Designing a minibinder for a Planococcaceae sigma factor

The target is a sigma-70 family RNA polymerase sigma factor from Planococcaceae.

Target sequence: MLTNRQLRRLARHDERLLPVVIDAYGPWVKAICYRIVAPIAGTSAVEECVNDVFLRIWTKAPTFDGTPEQFKGWVGQVTKSVAIDHYRKVQRQLEREALYANIPETPVEEKDDSFHEQIATLSTIDQHIFKMKYEAGYSSKEIAEQLHLTVASVDNRLSRGRRQLAVTLHPKRRDDDATPIF

Starting binder sequence: SRIAFLSLRRAIMDDIFDADNEEELLEIGESAIEEILENEDDLTDDEKAELISMVVSYVPALSDIFRVQNAQ

This is the structural model for those sequences.
């Protein structure tokens, strides 16, 4: 549970509180998202829901006016709202598909599962930054404005995330600085 | 029919998601089960089972969320 001081820091968008909030509420948020989203959308959709929850908590934290004890209830309400939105998006897609069940589905609907799987090891906010940068084409300045981060923080997170992904793809690569081993 | 199944699923889930408190949520769940079981010809037995399974999964899930919010 966050202290009153930590809650005020979160409301002012102190980035050092991001891992604190995720550590404190992550398992509970994931359990709620799982119960609402997984039955209709499968377990792979749960992580995206969890990421959207923490993004919503981050952006809406300045609007919370209450005690640390009340904050858990508020986190629960944000989680419910986001998870229901995810459920309804999938429900509408399934209804659309059912109405067109006798029309051949195009096989060209390719999911970029490789990109999403590769970034899954990054923190919740860093995954969102990567999607905005590399899928949606936002600049670091646009990302910073939308996520209430500094441009420096966005750039640092992109840099660290690229290094982390490079290690994940090539965990035994040693000589990237001058002489590749082939 | 598939259309009847999807229409009833949407109506039940909208009621469950829009419940304002745990008491209302439980009443909605009970009414939904009755409506599913009273469906004579629009739903197959498998479709009824799927809808009932959905209600008994989601009602407790959302009830747990209300209890945490009220306990503070």

All structures and outcomes here are computed, so any change in binding is predicted rather than measured.

Design 1. In the binder's first helix, Arg9 grazes the target's Tyr87, Gln91 and Leu94, and Asp18 forms a salt bridge with its Arg88. What follows from changing arginine 9 to histidine and aspartate 18 to leucine? Prediction: the design underperforms the start in silico. His9 hydrogen-bonds to the target's Tyr87 and Gln91, but Leu18 finds no steady partner, and the binder's Phe17 loses Arg88. The losses around Arg88 may outweigh the gains, though neither change is tested alone.

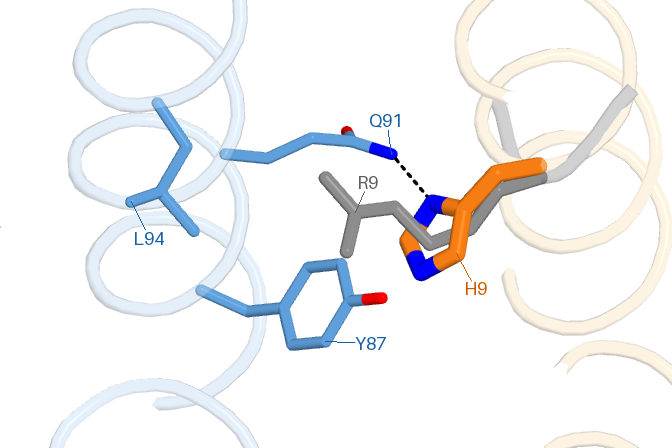
Arginine 9 to histidine near Tyr87, Gln91 and Leu94, with the old side chain gray, the new one orange and target residues blue. Throughout, dashed lines are the polar contacts of just the one model drawn; a bond that most other predictions lack is treated as absent in the text.

Design 2. The binder's Arg10 lies against the target's Gln91 and pairs with Glu95, while Val68, in the third helix, touches the target's Trp28 and Lys72. How do arginine 10 to glutamate and valine 68 to alanine fare? Prediction: the modelled interaction gets weaker. Glu10 puts a negative charge beside the target's Glu95, and Ala68 keeps Trp28 but no longer reaches Lys72. Repulsion and lost packing could both contribute.

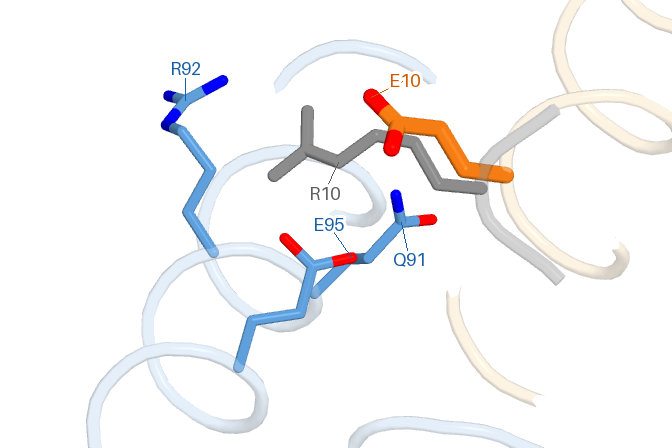
Arginine 10 to glutamate, with the target's Gln91, Arg92 and Glu95.

Design 3. The binder's Arg9 makes only glancing contacts, and its third-helix Ile65 rests on the target's Ile32 and Lys80. What happens with arginine 9 to glutamine and isoleucine 65 to methionine? Prediction: this outperforms the start in silico and becomes the best design so far. Gln9 hydrogen-bonds to the target's Gln91, the flexible Met65 adds Ile36, and the binder's Leu6 settles against Leu94. Either change could be responsible.

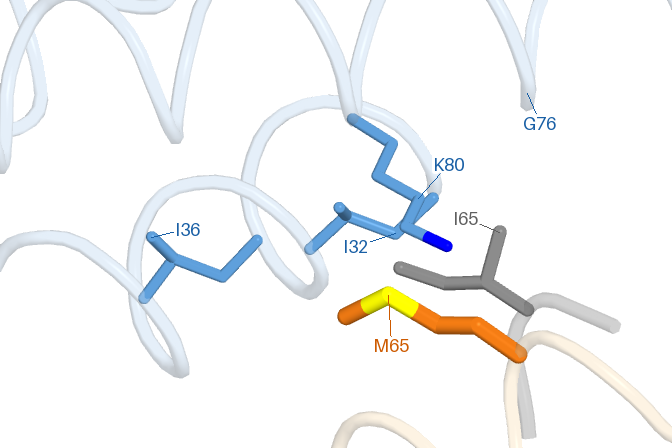
Isoleucine 65 to methionine, with the target's Ile32, Ile36, Gly76 and Lys80.

Design 4. The binder's Met13 leans on the target's Tyr87, and Gln69, late in the third helix, hydrogen-bonds to its Gln77. Where do methionine 13 to isoleucine and glutamine 69 to tyrosine lead? Prediction: the pair scores below the best design so far. Ile13 keeps Tyr87. Tyr69 touches the target's Trp28, Gly76 and Gln77, trading the Gln77 hydrogen bond for one to the Gly76 backbone, while the binder's Leu6 loses Leu94. The ring's wider reach may not repay those losses.

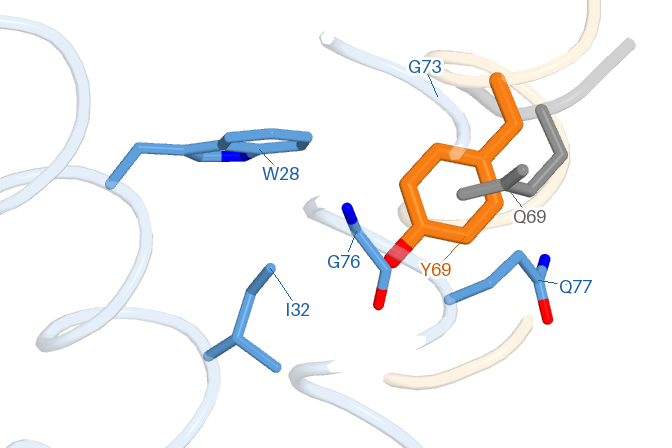
Glutamine 69 to tyrosine, with the target's Trp28, Gly76 and Gln77.

Design 5. Phe17, in the binder's first helix, nestles among the target's Ile36, Ile84, Tyr87 and Arg88, while third-helix Leu62 brushes the target's Ile36 and Lys80. What comes of phenylalanine 17 to glutamine and leucine 62 to isoleucine? Prediction: the modelled interaction gets far weaker. The binder cannot be placed reliably, so its new contacts are unknown. Putting a polar amide in a largely hydrophobic site is the likelier cause, but the branched Ile62 may share the blame.

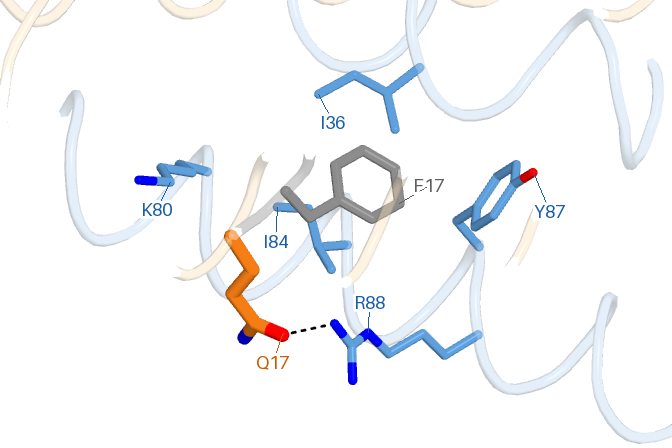
Phenylalanine 17 to glutamine, with the target's Ile36, Ile84, Tyr87 and Arg88.

Design 6. Pro60, in the binder's third helix, hardly meets the target's Arg35. What does proline 60 to serine do by itself? Prediction: it scores above the best design so far and takes its place. Ser60 hydrogen-bonds to Arg35, and the binder's Gln9 gains a bond to the target's Tyr87. Serine offers a hydroxyl and restores the backbone NH that proline lacks, so it may help both the contact and the helix.

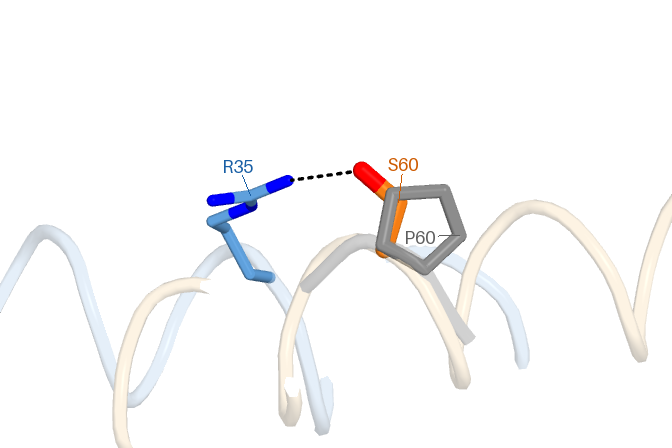
Proline 60 to serine, with the target's Arg35.

Design 7. Leu6, early in the binder's first helix, sits against the target's Leu94 and Glu95. What is the effect of leucine 6 to lysine? Prediction: the design underperforms in silico. Lys6 only skims Leu94 and forms no salt bridge with Glu95. This spot appears to favor hydrophobic packing, despite the nearby acid.

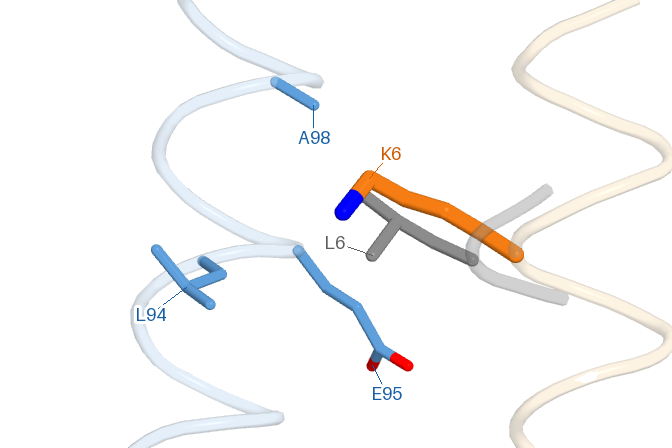
Leucine 6 to lysine, with the target's Leu94, Glu95 and Ala98.

Design 8. In the binder's third helix, Glu50 has no steady target contact, while Tyr58 touches the target's Ile36, Pro39 and Tyr87 and hydrogen-bonds to the Ile36 backbone. How do glutamate 50 to lysine and tyrosine 58 to threonine turn out? Prediction: the modelled interaction gets stronger, and both are carried forward. Lys50 has no partner either, and Thr58 just grazes the target's Arg35 and Ile36. The binder's Met54, however, now lies against the target's Pro39, Ile40 and Tyr87. Removing the ring may make room for it, though the charge reversal could also matter. The gain comes despite the binder's Asp18 losing Arg88 and its Met65 losing Ile36.

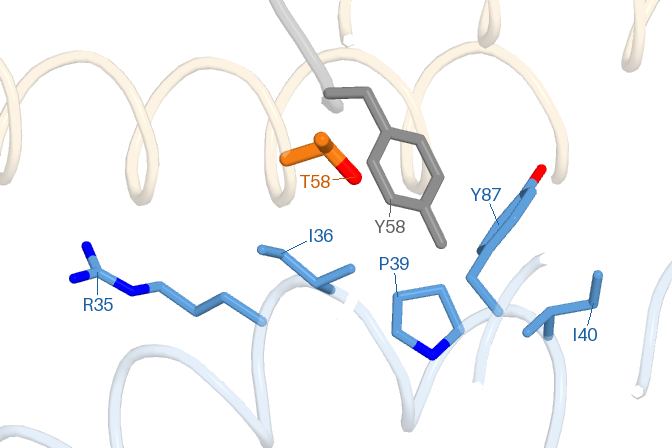
Tyrosine 58 to threonine, with the target's Arg35, Ile36, Pro39, Ile40 and Tyr87.

Design 9. The binder's last residue, Gln72, touches the target's Glu69 and Gln70 and hydrogen-bonds to the Glu69 backbone. How does glutamine 72 to histidine compare? Prediction: it scores about level with the best design so far and is not kept. His72 retains only the packing against Glu69, suggesting that the other contacts at this chain end count for little.

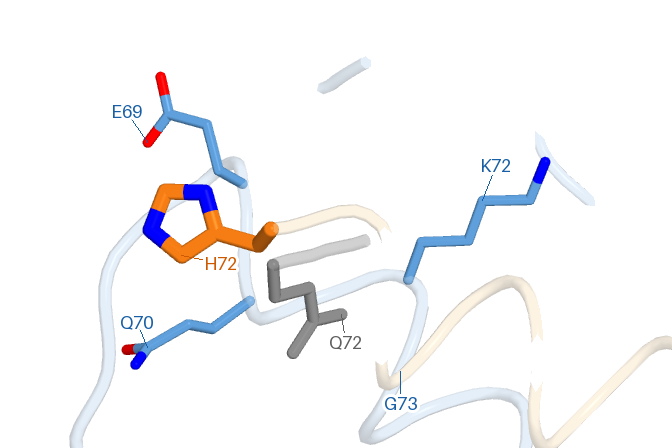
Glutamine 72 to histidine, with the target's Glu69 and Gln70.

Design 10. Leu43, in a binder loop, has no lasting target contact, and Met65 lies against the target's Ile32, Gly76 and Lys80. What results from leucine 43 to phenylalanine and methionine 65 to isoleucine? Prediction: together they outperform the best design so far in silico and are kept. Phe43 also lacks a target partner, while Ile65 adds Trp28. In the binder's first helix, Ile3 reaches the target's Ala98, and Gln9 and the Leu6 backbone hydrogen-bond to its Gln91. The binder may be seated better overall. Since both directions of the swap at 65 accompany gains, neither residue is clearly preferred.

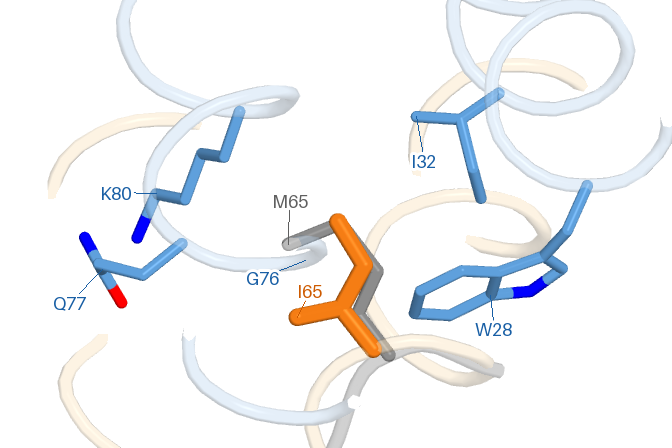
Methionine 65 to isoleucine, with the target's Trp28, Ile32, Gly76 and Lys80.

Design 11. Asp14, in the binder's first helix, forms a salt bridge with the target's Arg88. What about aspartate 14 to glutamate? Prediction: the modelled interaction is essentially unchanged, so Asp14 stays. Glu14 keeps the bridge, although the binder's Gln9 loses its bond to the target's Tyr87. The flexible arginine seems to accept either length of acid.

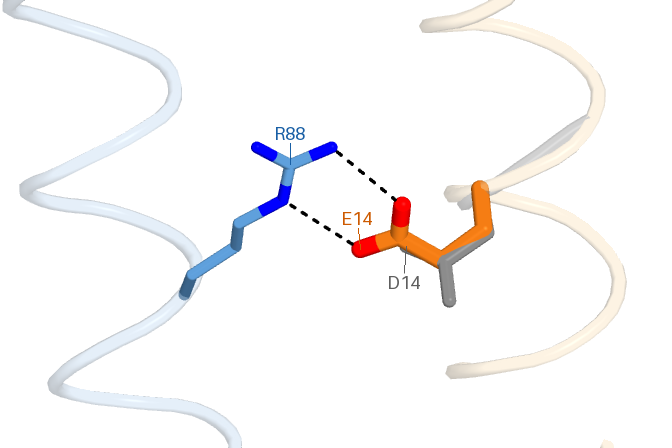
Aspartate 14 to glutamate, with the target's Arg88.

Design 12. The binder's Thr58 brushes the target's Arg35 and Ile36. Its Asp64 pairs with Arg35, hydrogen-bonds to Trp28 and rests against Trp28 and Ile32. What do threonine 58 to valine and aspartate 64 to glutamate bring? Prediction: the design scores about the same, and neither is adopted. Val58 sits against Ile36, Glu64 preserves the aspartate's contacts, and the binder's Gln9 again loses Tyr87. Similar size at 58 and the same charge at 64 probably explain the tolerance.

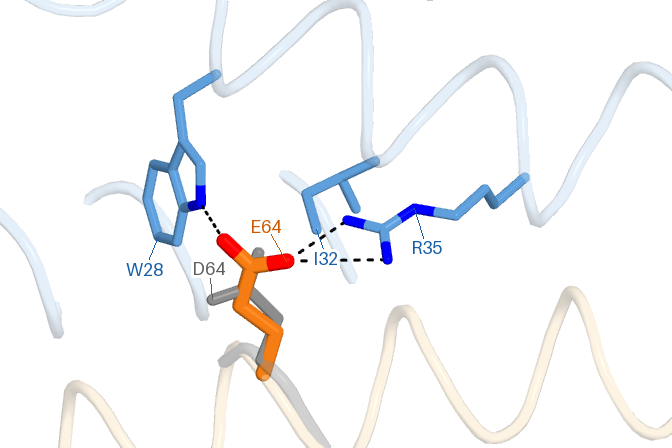
Aspartate 64 to glutamate, with the target's Trp28, Ile32 and Arg35.

Design 13. In the binder's third helix, Ser57 touches the target's Arg35 and hydrogen-bonds to its backbone, while Ala61 fits against the target's Ile32, Arg35 and Ile36. What happens with serine 57 to alanine and alanine 61 to leucine? Prediction: the design scores far below the best design so far. Ala57 loses the hydrogen bond, and Leu61 finds no new partners. The binder's Ser60 also loses its bond to Arg35, its Gln9 the bond to Tyr87, and its Met54 the contact with Ile40. Leucine may wedge the helix away, but the missing hydroxyl could matter too.

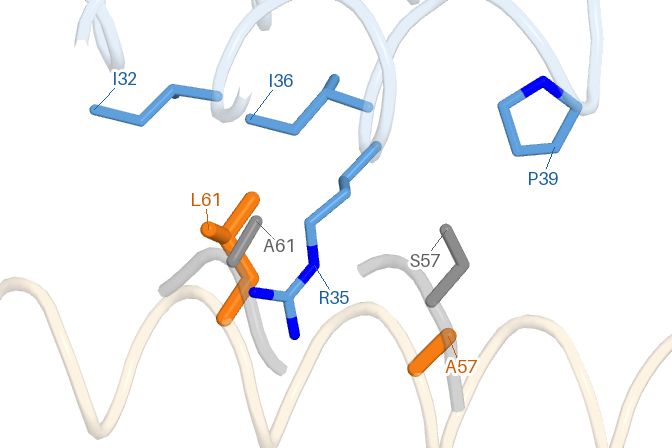
Serine 57 to alanine and alanine 61 to leucine, with the target's Ile32, Arg35 and Ile36.

Design 14. The binder's Gln9 hydrogen-bonds to the target's Tyr87 and Gln91. How does glutamine 9 to leucine fare? Prediction: it performs comparably in silico, and Gln9 remains. Leu9 only skims the target's Ile40, Tyr87 and Gln91. Hydrogen bonds from the binder's Leu6 backbone to Gln91 and from its Asp64 to Trp28 also disappear. The contacts do not explain the tie, but these bonds seem dispensable.

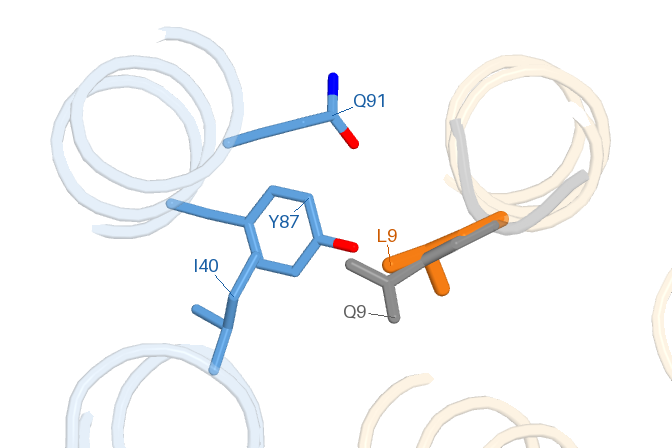
Glutamine 9 to leucine, with the target's Ile40, Tyr87 and Gln91.

Design 15. Ile3, near the binder's start, touches the target's Ala98, while second-helix Glu38 has no steady target partner. What follows from isoleucine 3 to leucine and glutamate 38 to glutamine? Prediction: the modelled interaction holds about steady, and neither is kept. Leu3 adds the target's Leu99, Gln38 remains unengaged, and the binder's Asp64 loses its bond to Trp28. Either hydrophobic residue appears to suit this edge.

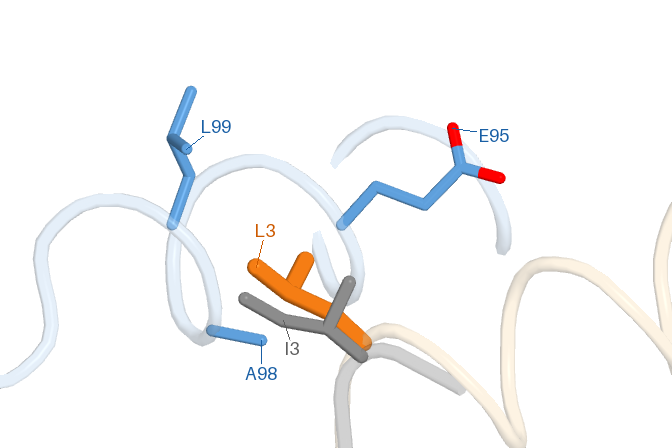
Isoleucine 3 to leucine, with the target's Ala98 and Leu99.

The best overall is design 10, which far outperforms the start in silico and has a confidently predicted interface. It carries Gln9, Phe43, Lys50, Thr58 and Ser60, with position 65 back to isoleucine.

Final binder sequence: SRIAFLSLQRAIMDDIFDADNEEELLEIGESAIEEILENEDDFTDDEKAKLISMVVSTVSALSDIFRVQNAQ

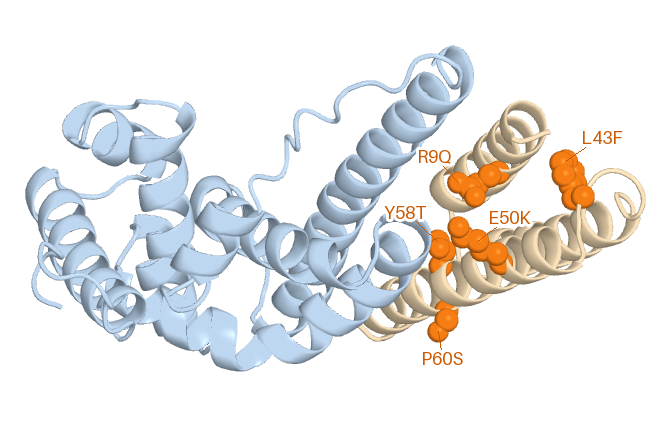
The final complex, with the target pale blue, the binder pale orange and side chains that differ from the start as orange spheres.

The predictions favor a binder that engages this target through its first and third helices. In the first, they favor hydrophobic side chains: Leu6 against the target's Leu94, Met13 against Tyr87, and Phe17 against Ile84 and Tyr87. Beside these belong a positive residue at 10 for the target's Glu95 and either acid at 14 for its Arg88. Binder positions 3, 9 and 72 are more forgiving.

In the third helix, the predictions favor Met54 over the target's Pro39 and Ile40, with a compact neighbor at 58. The target's Arg35 is met by serines at 57 and 60, a small residue at 61 and an acid at 64. The binder's Ile65 and Val68 cover the area around the target's Trp28, and its Gln69 bonds to Gln77.

The predictions argue against lysine at binder position 6 and proline at 60. On the less certain evidence of paired changes, they also discourage an acid at 10, a polar residue at 17, bulk at 61 and loss of the hydroxyl at 57.